Scientist: What surface does this 84-residue minibinder cover on its target, a bacterial transcription regulator PadR N-terminal domain-containing protein?

The target sequence is: MCYCHKGHHFHHSKEGCPGFRMEKFIQPCMLLLLYERPAHGYELMERLAQLGFVGHIDPGAVYRNLRKMEEDGLVKSEWESGESGPAKRRYVLTPEGEEAIHGWAVHVRYQMERLKAFLDKYEEFFKDGGNKKTD

The starting binder is: MSETQRMALQALALGYPDVGLRALLEMQRIARERLRRLLFRSRELGEDVAAEIRAARAWIRDRAVVIRLARPLVRRWRRRQRRQ

Colleague: A mostly helical one, mixing charged side chains with histidines and nonpolar and aromatic residues. The structures, and the effect of every mutation, are inferred from computation rather than measured.

Scientist: I'll call the best design so far the template. The starting one has no reliable placement on the target, so its contacts are unknown. Binder Ala23 to Val, in helix 2: keep or toss, for predicted binding?

Colleague: Toss; predicted binding worsens. Valine is bulkier and less suited to a helix, which may matter, but this variant has no dependable contacts to explain the result.

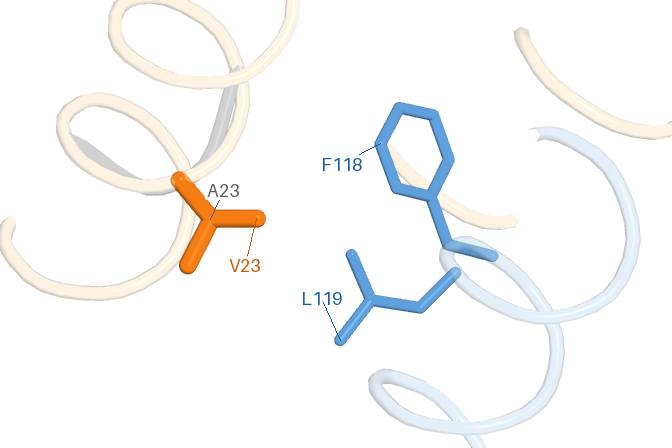
Binder Ala23 to Val, with the old side chain gray, the new one orange, and target Phe118 and Leu119 blue. Here and below, any dashes link polar atoms that lie close in one sampled model; the discussion ignores those that don't recur across predictions.

Scientist: Should I expect binder Arg22 to Phe, also in helix 2, to leave binding intact or change it?

Colleague: Change it for the worse, the prediction says. An aromatic ring replaces a flexible, charged side chain, but the binder's position stays too uncertain to show why that hurts.

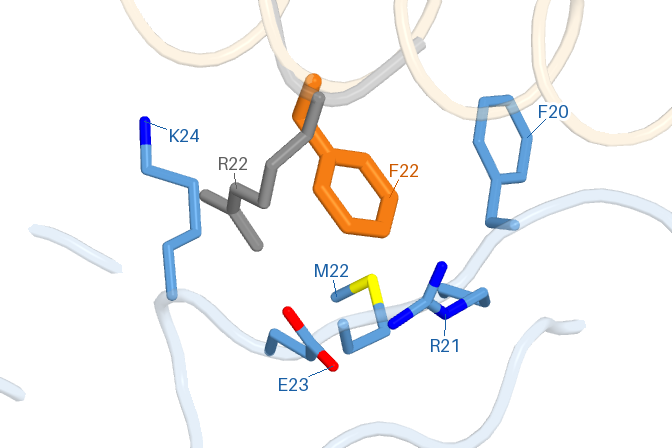
Binder Arg22 to Phe, with target Phe20 through Lys24.

Scientist: How's predicted binding affected by binder Glu26 to Tyr, a turn further along?

Colleague: Negatively. The mutation trades an acid for a large ring, and with neither design reliably placed, I can't tie the loss to a contact.

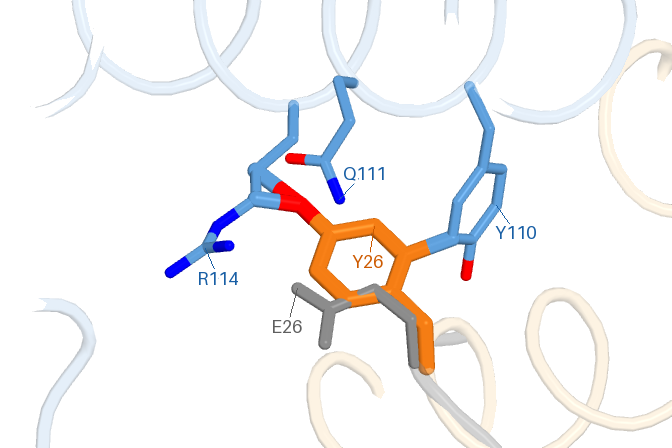
Binder Glu26 to Tyr, with target Tyr110, Gln111 and Arg114.

Scientist: Is the binder improved by changing its Arg34 to Met, later in helix 2?

Colleague: It appears not; modelled binding worsens, and the placement remains unresolved. Methionine is long and flexible but neutral, so the missing charge may be the cost.

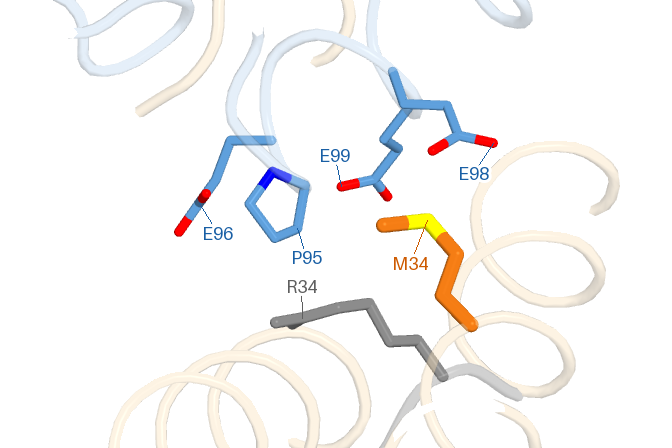
Binder Arg34 to Met, with target Pro95, Glu96, Glu98 and Glu99.

Scientist: Relative to the template, is the variant with Leu14 to Arg in helix 1 predicted to be a tighter or a looser binder?

Colleague: Neither; computed affinity is about the same, so the starting design remains the template. The arginine finds no consistent partner on the target, which may be why it adds nothing.

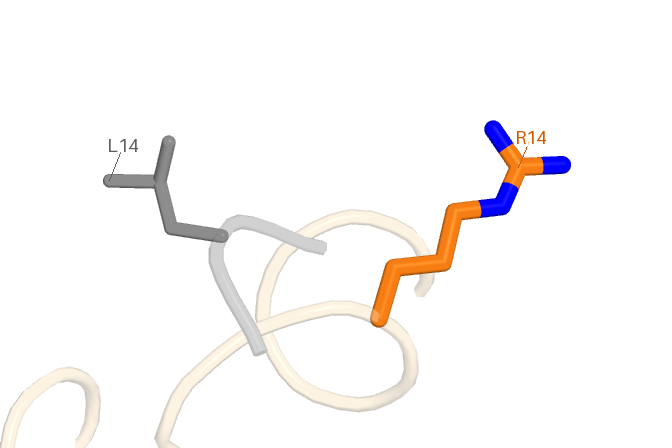
Binder Leu14 to Arg, with no target residue near enough to draw.

Scientist: Binder Tyr16 lies in the loop between helices 1 and 2, its contacts also unknown. Tyr16 to Pro: keep or toss?

Colleague: Keep; predicted binding improves, and this becomes the template. The binder now has a defined position, with Pro16 resting against target Tyr110. Proline restricts the backbone, so it may steady the loop while offering its ring to the aromatic side chain.

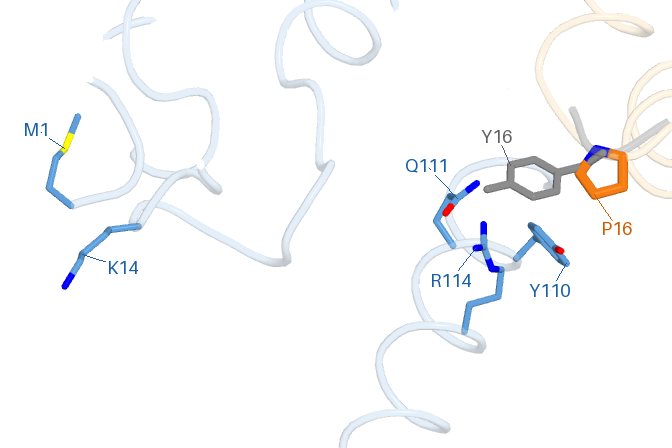
Binder Tyr16 to Pro, with target residues including Tyr110, Gln111 and Arg114.

Scientist: In this template, binder Arg34 lies against target Pro95. Should I expect Arg34 to Tyr to preserve binding or change it?

Colleague: Change it, much for the worse, by the prediction. The binder no longer has a clear placement. Target Glu96, Glu98 and Glu99 follow Pro95, and a neutral ring probably suits that acidic stretch less well than arginine.

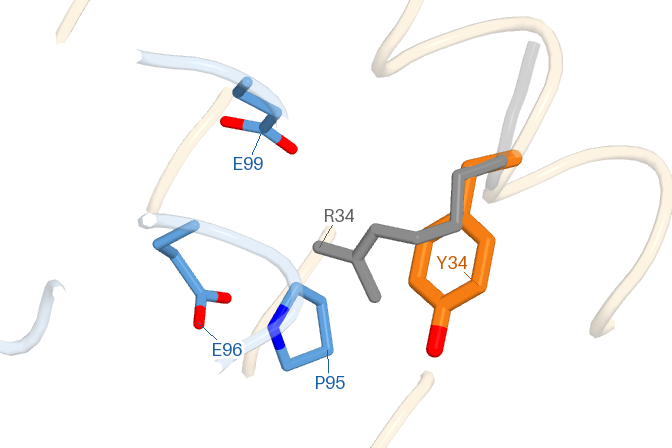
Binder Arg34 to Tyr, with target Pro95, Glu96 and Glu99.

Scientist: Binder Ala31, in helix 2, touches target Glu99. How's modelled binding affected by Ala31 to Tyr?

Colleague: Very negatively, and the arrangement of the complex becomes uncertain. Where a methyl group already reaches the target, there is probably no room for tyrosine.

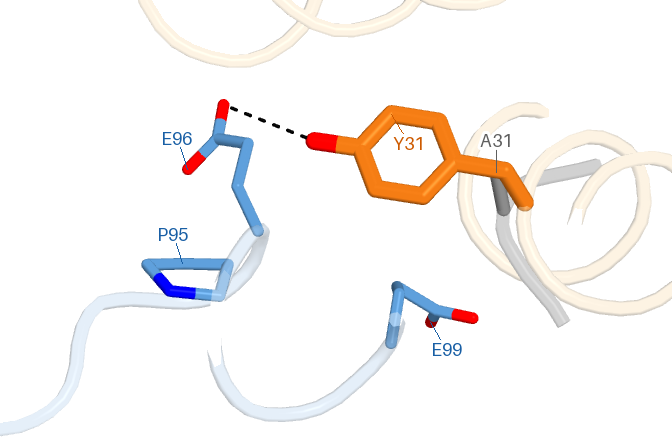
Binder Ala31 to Tyr, with target Pro95, Glu96 and Glu99.

Scientist: Binder Leu14 sits against target Trp104. Is the binder improved by Leu14 to Trp?

Colleague: It appears not; predicted binding hardly changes, so leucine stays. The tryptophan touches target His107 as well as Trp104. There seems to be room for it, but leucine may already supply the useful nonpolar contact.

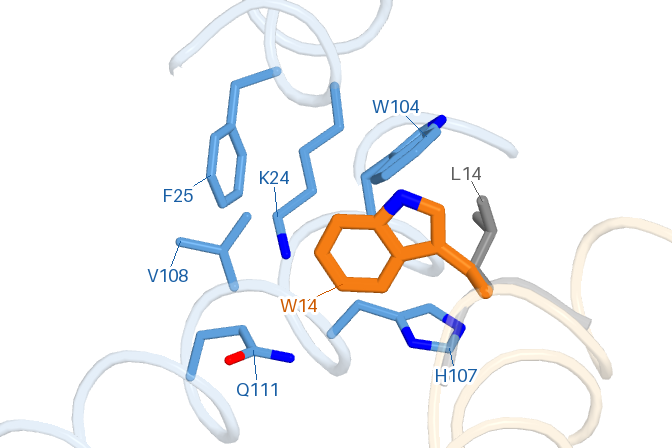
Binder Leu14 to Trp, with target residues including Trp104 and His107.

Scientist: Binder Ala23 nestles against target Gly103 and Val106. Is the Ala23 to Gly variant expected to bind more tightly or more loosely than the template?

Colleague: Far more loosely in the prediction, with no trustworthy placement. Glycine removes the methyl group and makes a helix more flexible. Since valine also loses ground in the starting design, this position seems to need something small that favors a helix.

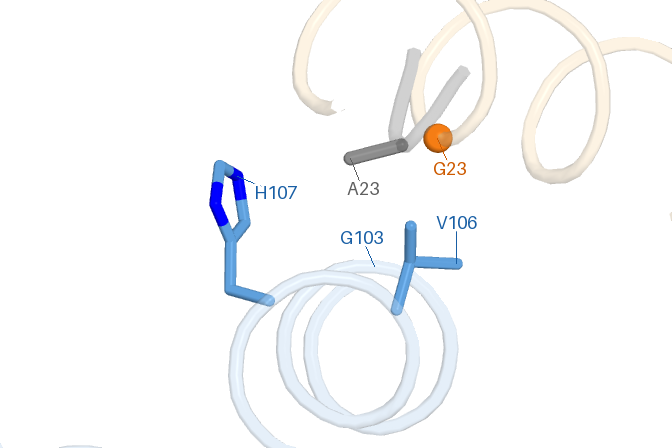
Binder Ala23 to Gly, with target Gly103, Val106 and His107.

Scientist: Binder Met7, in helix 1, contacts target Asp72 and the loop residue Leu74. Met7 to Ile: keep or toss?

Colleague: Either. Predicted binding is essentially unaffected, and the template retains methionine. Isoleucine touches the same residues, so either nonpolar side chain seems adequate. Elsewhere, binder Thr4 gains a hydrogen bond to target Glu96, and binder Trp59 trades contact with target Gly73 for Pro95, without net benefit.

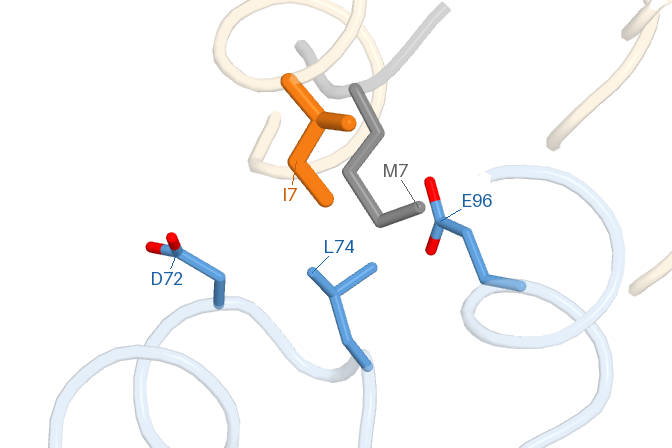
Binder Met7 to Ile, with target Asp72, Leu74 and Glu96.

Scientist: Back at binder Arg34, beside target Pro95, should I expect Arg34 to Leu to leave binding intact or alter it?

Colleague: Alter it; computed binding is far worse, and the binder's position is unresolved. Leucine favors helices and could plausibly lie against proline, so nonpolar contact alone seems insufficient here.

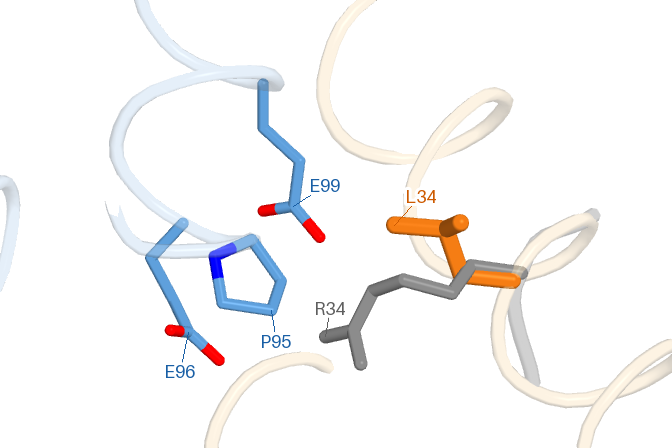
Binder Arg34 to Leu, with target Pro95, Glu96 and Glu99.

Scientist: And how's predicted binding affected by binder Arg34 to Gln, at that same contact?

Colleague: Negatively, by a wide margin, again without a reliable placement. Glutamine can form hydrogen bonds but, like methionine, tyrosine and leucine, carries no charge. Together they suggest that arginine's positive charge matters, perhaps along with its reach.

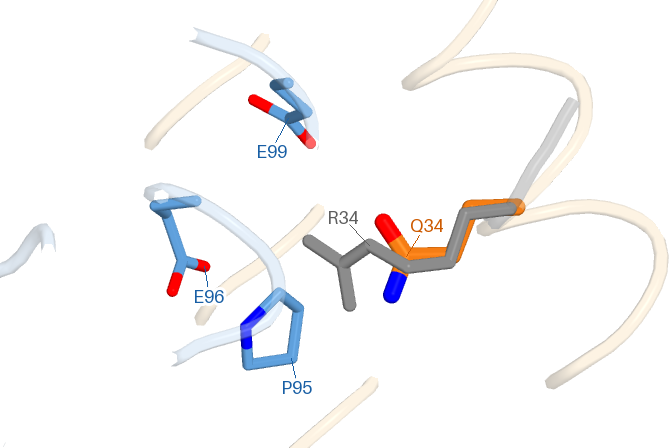
Binder Arg34 to Gln, with target Pro95, Glu96 and Glu99.

Scientist: Binder Ile30, in helix 2, leans on target His102. Is the design improved by Ile30 to Leu?

Colleague: It appears not; predicted binding falls steeply, and the complex loses its defined arrangement. These side chains have the same size but branch differently, so the fit may depend on shape. The contacts don't explain so large a loss.

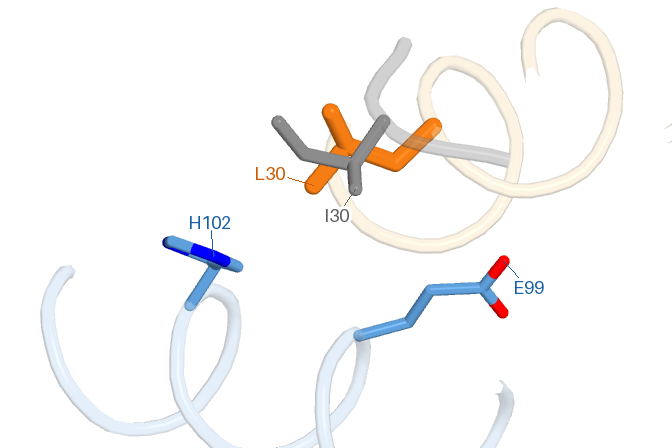
Binder Ile30 to Leu, with target Glu99 and His102.

Scientist: Binder Arg22 touches target Val106. Against the template, is the Arg22 to Tyr variant modelled as tighter or looser?

Colleague: Looser, as modelled, and its placement is uncertain. Phenylalanine also does worse in the starting design, so a flexible chain may lie along that valine more easily than a ring. The lost charge could contribute too.

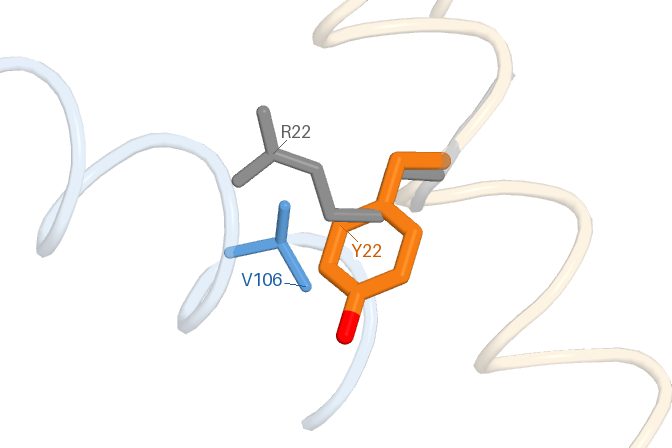
Binder Arg22 to Tyr, with target Val106.

Scientist: Take binder Ala23 again, against target Gly103 and Val106. Ala23 to Glu: keep or toss?

Colleague: Toss; predicted binding is much worse, with no settled position for the binder. The target's glycine lets a helix approach closely, and glutamate probably forces bulk and charge into that gap. Alanine outranks every replacement tried.

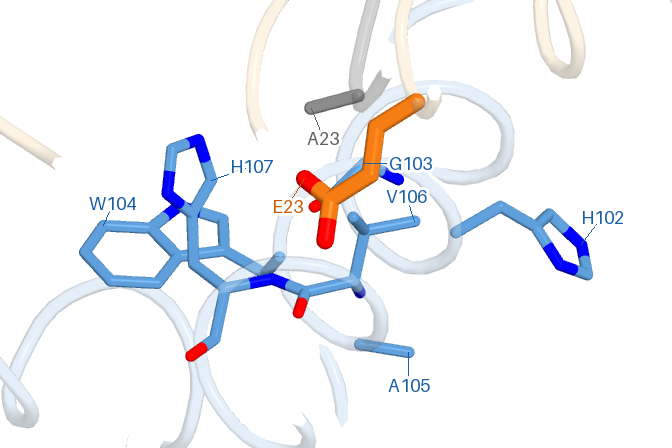
Binder Ala23 to Glu, with target His102 through His107.

Scientist: Binder Glu3, in helix 1, sits near target Asp72, which is also negative. Should I expect Glu3 to Lys to leave binding intact or change it?

Colleague: Change it for the better, according to the prediction, so Lys3 joins Pro16 in the template. The lysine hydrogen-bonds to the backbone of target Glu71 and rests against Asp72, while binder Trp59 loses contact with target Gly73. Relief of charge repulsion is a likely reason, possibly helped by the new bond.

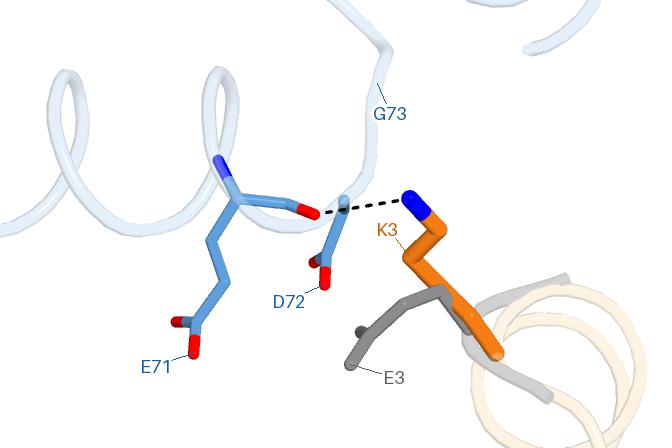
Binder Glu3 to Lys, with target Glu71, Asp72 and Gly73.

Scientist: Binder Trp59, in helix 3, lies against target Glu96. How's predicted binding affected by Trp59 to Arg?

Colleague: Very positively, making this the template. Arg59 still touches target Glu96 and also reaches Glu99, forming a salt bridge with it. Elsewhere, binder Thr4 gains a hydrogen bond to target Glu96, and binder Arg6 and Arg34 gain salt bridges to target Asp72 and Glu98, respectively. A positive side chain probably suits this acidic patch better than a bulky neutral ring, and may let the neighboring helices settle into place.

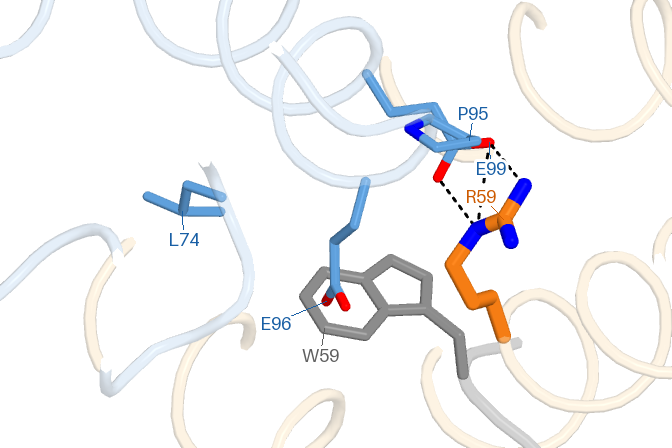
Binder Trp59 to Arg, with target Leu74, Pro95, Glu96 and Glu99.

Scientist: Which design ranks best overall?

Colleague: The one carrying Tyr16 to Pro, Glu3 to Lys and Trp59 to Arg. It ranks far above the start, and its interface is predicted with confidence.

Its sequence is: MSKTQRMALQALALGPPDVGLRALLEMQRIARERLRRLLFRSRELGEDVAAEIRAARARIRDRAVVIRLARPLVRRWRRRQRRQ

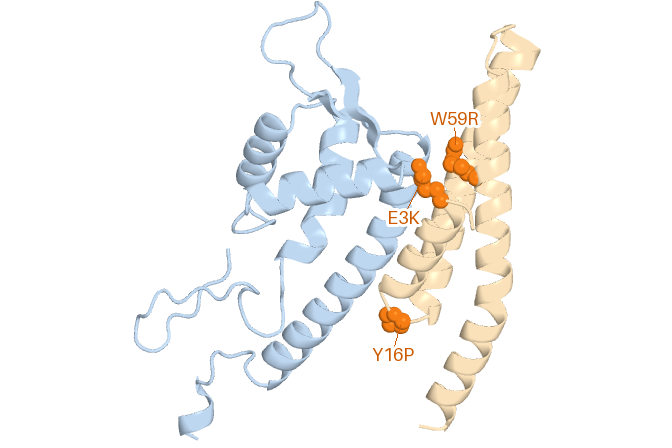
The whole final complex, with the target pale blue, the binder pale orange, and side chains that differ from the start as orange spheres.

Scientist: So what does this target want from a binder?

Colleague: The predictions favor long, positive side chains facing its acidic residues. Binder Lys3 and Arg6 meet the target's Glu71 backbone and Asp72, respectively. Binder Arg34, Arg59 and Arg63 all form salt bridges with target Glu99, and Arg34 also pairs with Glu98.

They also favor a close fit along the target helix: small alanines at binder positions 23 and 31, isoleucine at 30 against target His102, arginine at 22 along target Val106, and proline at 16 against target Tyr110. Binder positions 7 and 14 make nonpolar contacts but are more forgiving, accepting isoleucine and tryptophan, respectively. Binder Thr4, Arg6, Ala11, Val19, Met27 and Arg63 all touch the target, though no variant tests them.

The choices to avoid in the binder, going by these predictions, are an acid at position 3, a neutral side chain at 34, aromatic rings at 22, 26, 31 or 59, leucine at 30, and anything larger or smaller than alanine at 23.